# Reading a nanobody interface with Capnocytophaga RecA

The starting design is a 121-residue nanobody set against helices and loops of the recombinase RecA from Capnocytophaga.

Target, possibly a single domain: MSFTTQQRKELTALKGIGDVFVTRLEQMGLDSVDKLAEASVDFILSAGAAITKSTCYKNSPQARKAAEEAIYWATEKLKKENVT

Starting binder: QVQLQESGGGLVQPGGSLRLSCAASGFTISTYNMSWVRQAPGEGREWVSTILHGGDIADYADSVEGRFTIARDNVKNTLYLLMDSLKSDDTAVYYCARASFYLDPESYKYWGQGTQVTVSS

Here is the predicted structure of the unmutated complex.
């Protein structure tokens, strides 16, 4: 499974999020809006460090902010899809 | 219904090897991150290893890095832990689990029954 073309465009429009970051989300299993909304920032940073083989990734304020923005996007996306 | 069933535990001498298996049903293991977690007598659960969804990217606790290998067979829907150079400190019940998207294994919801590994001098 992977994000749709539209979802990927929306994600990469967020500040600090490019195609590489979105690919990393998919590699760590966060490949849908539902899953991304359930993730913690610390999980994303830890899994990202494993993918990049870089312990510096865990301490990056830029990576943390990107993870926060991605989770917020997913949470807001679910609210709009579930509005009755 | 999600089910996980571990096997392959036993008694080994220090320096020995074992392969643990975890048969999964009710879901496809290739679509989730999968973990091994162990619990020694009188201790809390200790994360051992996780394999990420969709590939063979894996991470290990420092205590097992270089000695243990996590792997999966997507055709058999089975997770493995290959344990080499076993030490007495590796004695524990080993659980396989479907990982959550949180760091703490206490957040995992789907666990096997565990398999006992005993490394006896």
């Amino acid at each position: 499974m992977s994000f749709t073309t539209q979802q990927r465009k929306e994600l990469t429009a967020l500040k600090g999020i490019g195609d590489v970051f979105v690919t990393r989300l998919e590699q760590m299993g966060l490949d849908s809006v539902d899953k991304l909304a359930e993730a913690s920032v610390d999980f994303i940073l830890s899994a990202g460090a494993a993918i990049t083989k870089s312990t510096c990734y865990k301490n990056s304020p830029q990576a943390r902010k990107a993870a926060e923005e991605a989770i917020y996007w997913a949470t807001e996306k679910l609210k709009k899809e579930n509005v009755t | 219904q999600v089910q996980l069933q571990e096997s392959g535990g036993g008694l080994v001498q220090p320096g020995g090897s074992l392969r643990l298996s975890c048969a999964a049903s009710g879901f496809t293991i290739s679509t989730y991150n999968m973990s091994w977690v162990r619990q020694a007598p009188g201790e809390g659960r200790e994360w051992v290893s996780t394999i990420l969804h969709g590939g063979d990217i894996a991470d290990y606790a420092d205590s097992v890095e270089g000695r243990f290998t996590i792997a999966r067979d997507n055709v058999k829907n089975t997770l493995y832990l290959l344990m080499d150079s076993l030490k007495s400190d590796d004695t524990a019940v080993y659980y396989c689990a479907r990982a959550s998207f949180y760091l703490d294994p206490e957040s995992y919801k789907y666990w096997g029954q565990g398999t006992q590994v005993t490394v006896s001098s």

Residues are numbered sequentially, not by an antibody scheme. In the binder's CDR3, F101 lies against target G29, L30, K35, A39 and F43 and shares a backbone hydrogen bond with S40. Binder Y102 meets target S40, and L103 covers target D42, F43 and S46.

In CDR2, L52 touches target M28 and I51, I57 also meets I51, and D59 rests on target A50. Binder H53 hydrogen-bonds to the target backbone at E26 and G29, as N33 of CDR1 does at M28.

All structures and outcomes here come from comparing computed models, not from measurement. Each candidate is built from the reference, meaning the best design so far, and its replacements carry forward only if it improves on that design.

## 1. F101I and L103S

Q: If I introduce F101I and L103S, does predicted binding go down?

A: Yes, predicted binding drops sharply, and no reliable pose emerges. Losing the ring against target L30 and K35 and the leucine against target F43 may strip CDR3 of needed nonpolar surface.

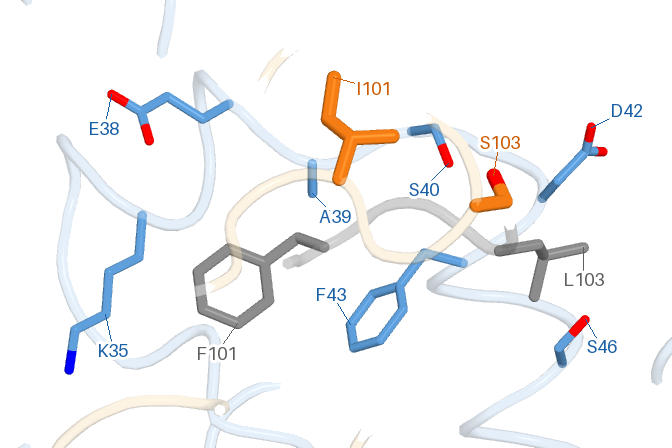
F101I and L103S, with old side chains gray, new ones orange, and target residues including K35, F43 and S46 blue. Only one of the repeated predictions is pictured each time, with dashes for its possible hydrogen bonds; a bond that most other predictions lack is treated as absent in the text.

## 2. I57Q and L103T

Q: Can you tell me whether I57Q with L103T damages the interface?

A: Yes, binding likely suffers badly. Hydrophobic side chains that meet target I51 and F43 both become more polar. The binder's placement is uncertain, and either change could be responsible.

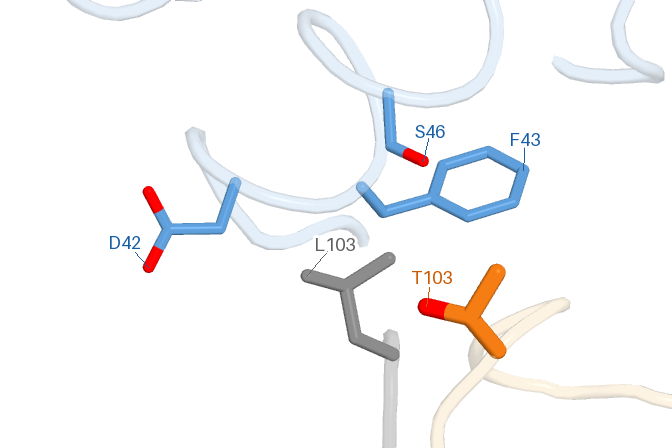
L103T, overlaid on the reference pose, near target D42, F43 and S46.

## 3. I57D and Y102F

Q: Relative to the reference, would I57D and Y102F be expected to raise or lower binding?

A: Lower it greatly, most likely. No dependable pose appears. A charge beside target I51 is a plausible cost, though the hydroxyl lost from binder 102 may also matter.

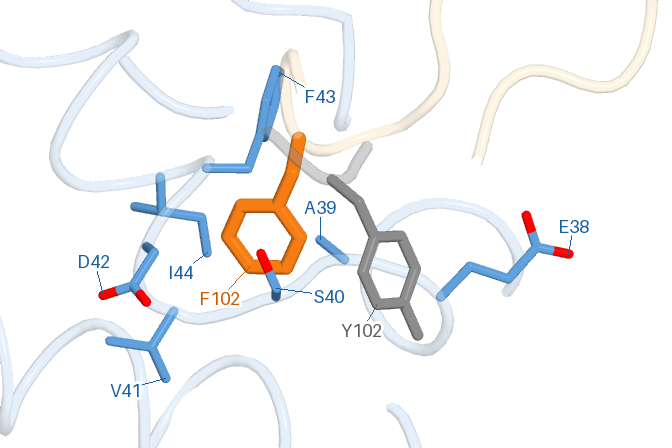
Y102F, overlaid on the reference pose, near target E38, S40 and F43.

## 4. H53M and F101Y

Q: Are H53M and F101Y likely to strengthen binding?

A: No, they probably weaken it severely, and the pose is unresolved. Methionine cannot reproduce histidine's hydrogen bonds to target E26 and G29, but this pair does not separate that loss from the added hydroxyl at binder 101.

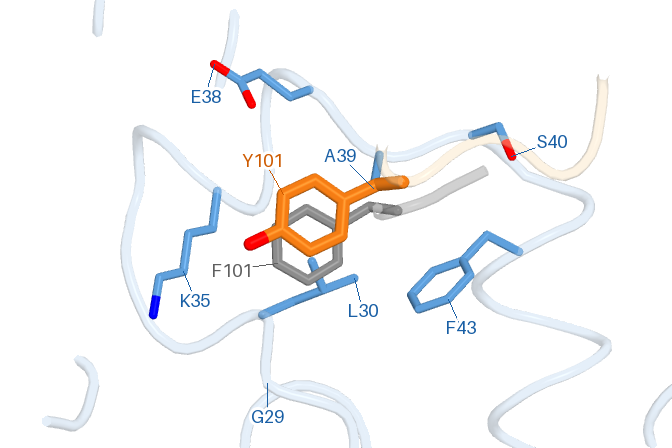
F101Y beside target L30, K35, A39 and F43.

## 5. L52N and D59N

Q: If I make L52N and D59N, is binding expected to fall?

A: Yes, it is predicted to fall, with no trustworthy placement. Polar asparagine may suit target M28 and I51 less than leucine does, while the effect of removing the charge near target A50 is unknown.

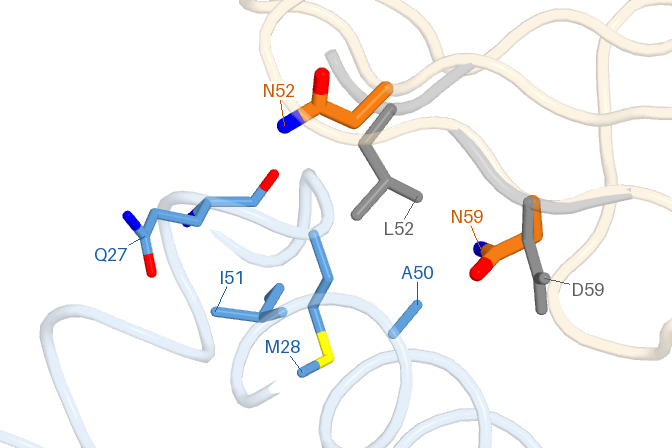
L52N and D59N, overlaid on the reference pose, near target M28, A50 and I51.

## 6. N33D and L103D

Q: Could you say whether N33D with L103D harms the interface?

A: Yes, binding likely suffers heavily, and the model finds no convincing arrangement. One new carboxylate would face the backbone of target M28, and the other would sit by target D42, which may repel it.

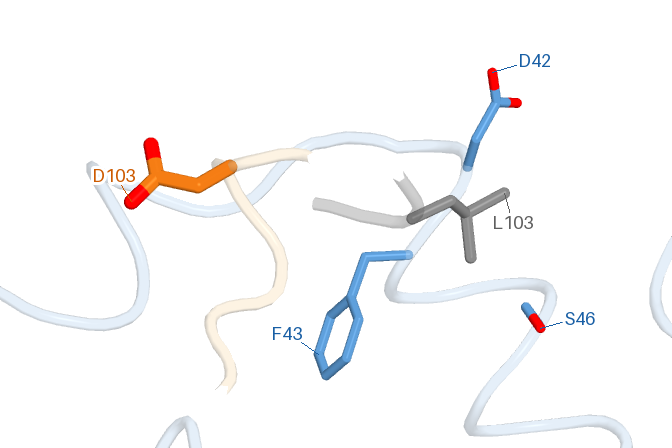
L103D, overlaid on the reference pose, near target D42, F43 and S46.

## 7. H53P and Y102S

Q: Would H53P and Y102S be expected to raise or lower binding?

A: Neither; binding likely stays about level, so the reference stands. Binder P53 keeps contact with target G29 without histidine's hydrogen bonds, and S102 only grazes target S40 and F43. A new hydrogen bond from binder D59 to target S46 may compensate.

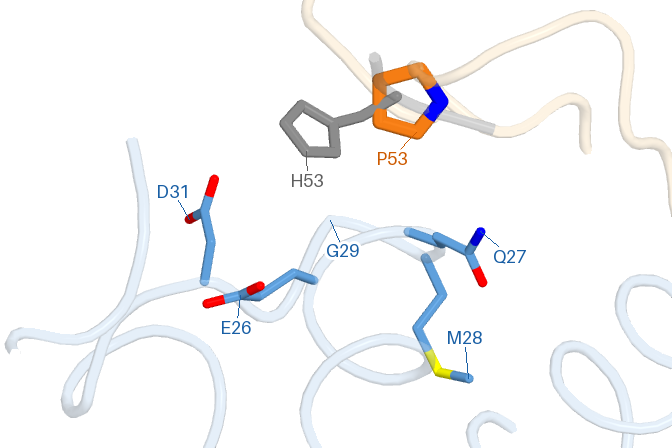
H53P beside target E26, Q27 and G29.

## 8. L52I

Q: Is L52I likely to strengthen binding?

A: No, it probably weakens it greatly, leaving no reliable pose. Isoleucine matches leucine in size but branches nearer the backbone, suggesting that shape matters beside target M28 and I51.

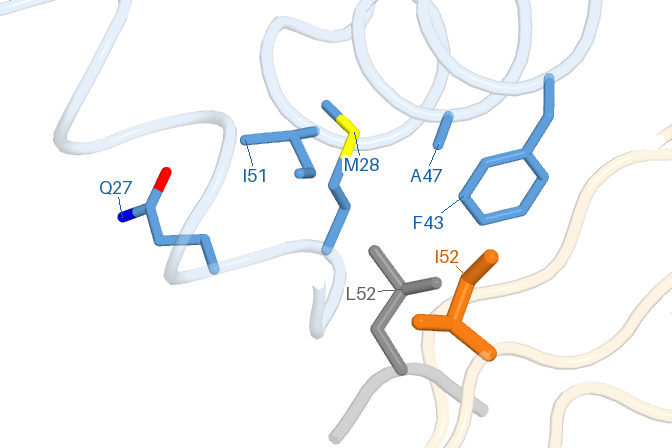
L52I beside target M28, A47 and I51.

## 9. L52F and F101Y

Q: If I introduce L52F and F101Y, does modelled binding go down?

A: No, predicted binding goes up, and this becomes the reference. Binder F52 keeps target M28 and trades I51 for F43 and A47. Binder Y101 trades target G29 for E38, while H53 loses its bond to target E26. The ring at 52 may fill the hydrophobic patch better, but neither replacement is tested alone here.

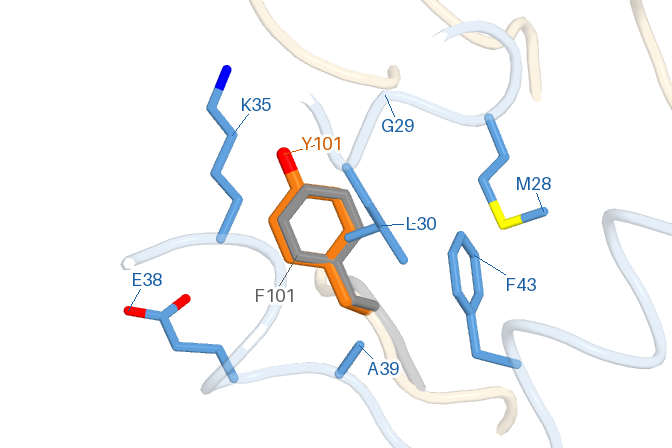
F101Y beside target L30, K35, E38 and F43.

## 10. Y101D

Q: Can you tell me whether Y101D damages the interface?

A: Yes, binding likely suffers greatly, and the placement becomes uncertain. Short, charged aspartate presumably cannot cover target L30, K35, A39 and F43 as the ring does.

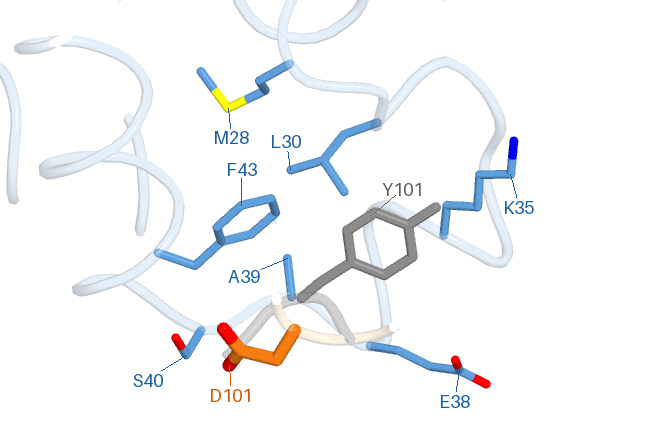
Y101D beside target L30, K35, E38 and F43.

## 11. I29F

Q: Compared with the reference, would I29F be expected to raise or lower binding?

A: Raise it substantially, most likely, making this the new reference. Neither side chain at this CDR1 position steadily touches the target. Elsewhere, binder F52 shifts from target F43 to I51, and H53 keeps to the target backbone with a bond at E26 instead of G29. These shifts do not clearly explain the gain; phenylalanine may support the loops from within.

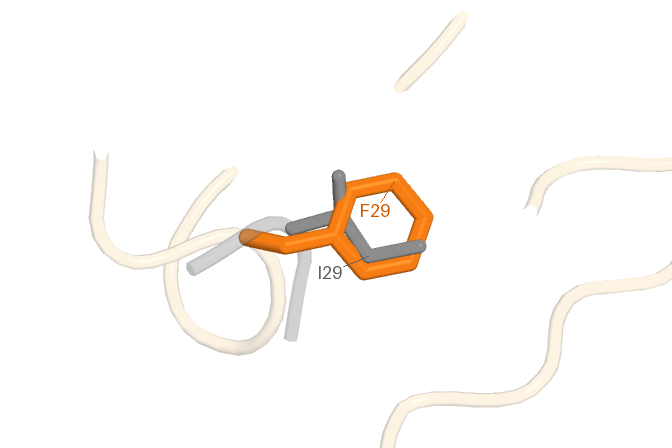
I29F, with no target residue near enough to be drawn.

## 12. F52I and L103K

Q: Are F52I and L103K likely to improve binding?

A: No, they probably weaken it sharply, and no credible pose results. The binder loses its ring against target M28, A47 and I51. Lysine might complement target D42, but any such benefit fails to rescue the pair.

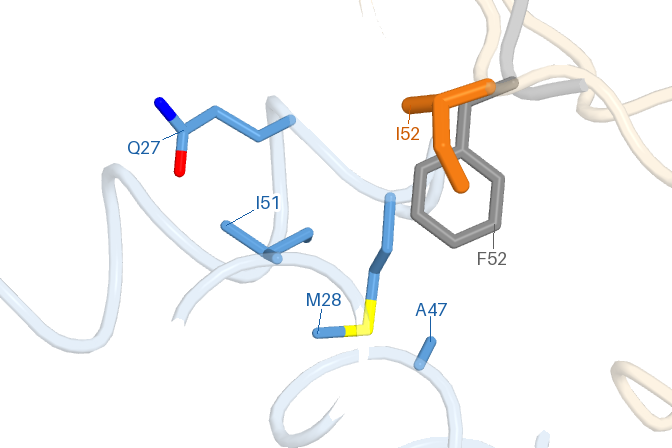
F52I beside target M28, A47 and I51.

## 13. F52L and L103D

Q: If I make F52L and L103D, is binding expected to drop?

A: Yes, it drops steeply in the prediction, with the pose unresolved. The starting design accommodates leucine at 52, so suspicion falls more on aspartate near target D42 and F43, though its effect is not isolated.

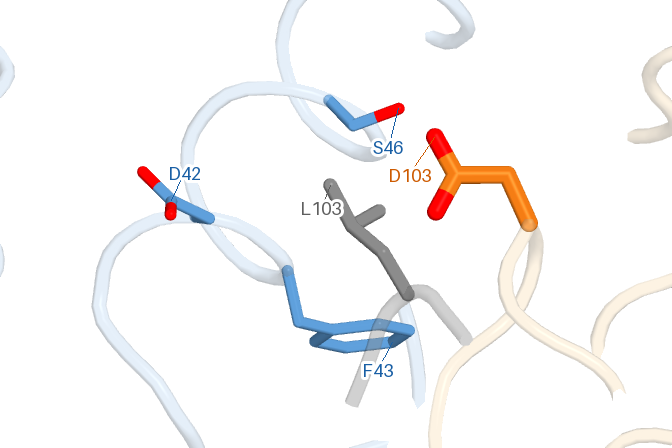
L103D, overlaid on the reference pose, near target D42, F43 and S46.

## 14. T31Q and S100I

Q: Could you say whether T31Q with S100I hurts the interface?

A: Yes, binding likely suffers badly. In the reference, the backbone of CDR1's T31 hydrogen-bonds to target K35, and CDR3's S100 just brushes target F43. Larger side chains may crowd these spots, but there is no dependable pose to check.

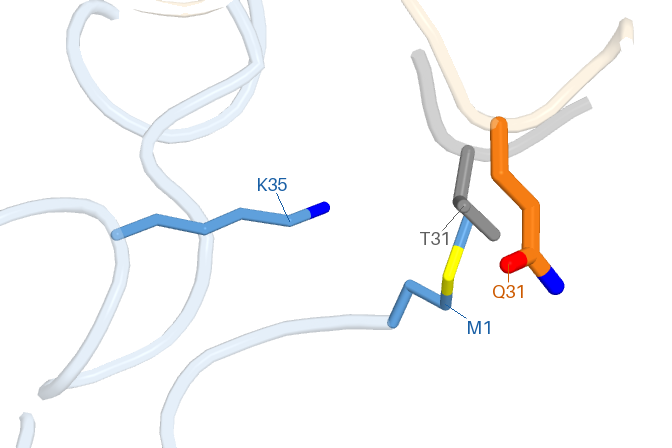
T31Q beside target M1 and K35.

## 15. Y101F

Q: Would Y101F be expected to raise or lower binding?

A: Lower it, most likely, so tyrosine stays. Phenylalanine retains the packing and the backbone bond to target S40, and even adds target G29 and E38. The comparison favors the hydroxyl, but the contacts do not show why.

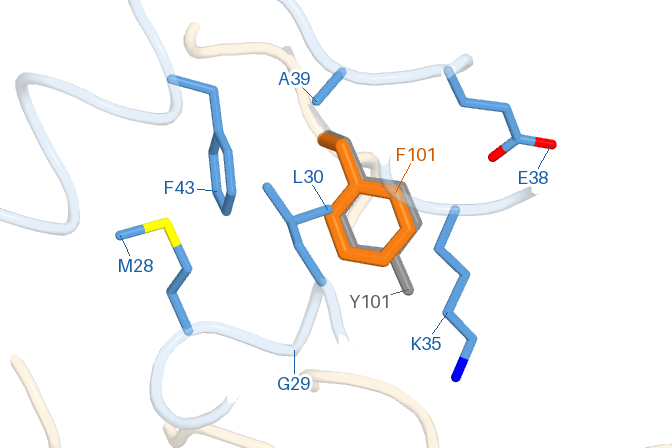
Y101F beside target G29, L30, K35, E38 and F43.

## 16. T31S and Y102L

Q: Are T31S and Y102L likely to strengthen binding?

A: Yes, likely, and both enter the reference. Binder S31 keeps the backbone bond to target K35. Binder L102 still rests on target S40 but gives up tyrosine's bond to the E38 backbone, while Y101 gains contact with target E38. Smaller neighbors may let that ring settle, though the credit cannot be divided.

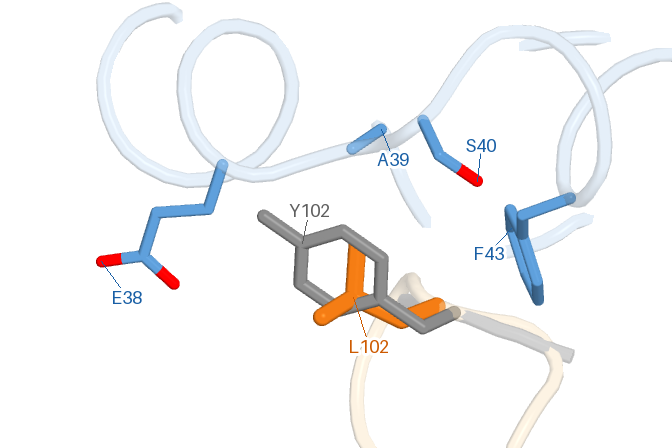
Y102L beside target E38, A39, S40 and F43.

## 17. N33S and L102I

Q: If I introduce N33S and L102I, does computed binding go down?

A: Yes, predicted binding falls a long way. Binder S33 loses the hydrogen bond to the target M28 backbone, perhaps because serine is too short, while I102 still meets target S40. Binder Y101 shifts from target E38 to G29, gaining a hydrogen bond, and target Q27 touches binder H53 instead of I57. The lost bond is a plausible cause, but branching at 102 could contribute.

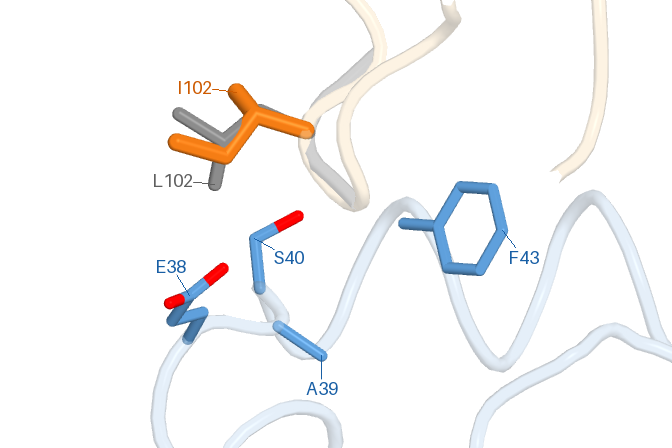
L102I beside target E38, A39, S40 and F43.

## What this target wants from a binder

The best design is candidate 16, which carries I29F, T31S, L52F, F101Y and Y102L. Its interface is confidently modelled, and it is predicted to bind far better than the start.

Final binder: QVQLQESGGGLVQPGGSLRLSCAASGFTFSSYNMSWVRQAPGEGREWVSTIFHGGDIADYADSVEGRFTIARDNVKNTLYLLMDSLKSDDTAVYYCARASYLLDPESYKYWGQGTQVTVSS

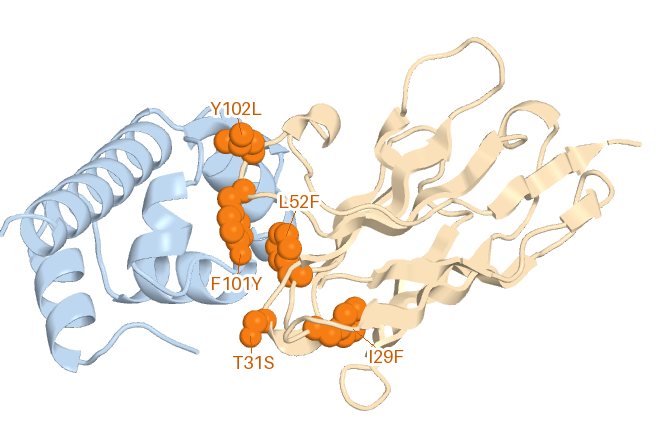
The final complex, with the target pale blue, the binder pale orange and side chains that differ from the start as orange spheres.

The predictions favor two aromatic anchors on the binder: tyrosine at 101, across target L30, K35, E38, A39 and F43, and phenylalanine at 52, against target M28, A47 and I51. They also favor phenylalanine at binder 29, which appears to act indirectly.

Around these, the preferred design has hydrophobic I57, L102 and L103, a small side chain at 31, and N33 reaching the target backbone, although this evidence comes from paired replacements. Binder H53 and Y102 can change together to proline and serine at little predicted cost.

The predictions argue most directly against isoleucine at 52 and aspartate at 101. More tentatively, they discourage polar or charged side chains at 57 and 103, added bulk at 31 and 100, and replacing N33.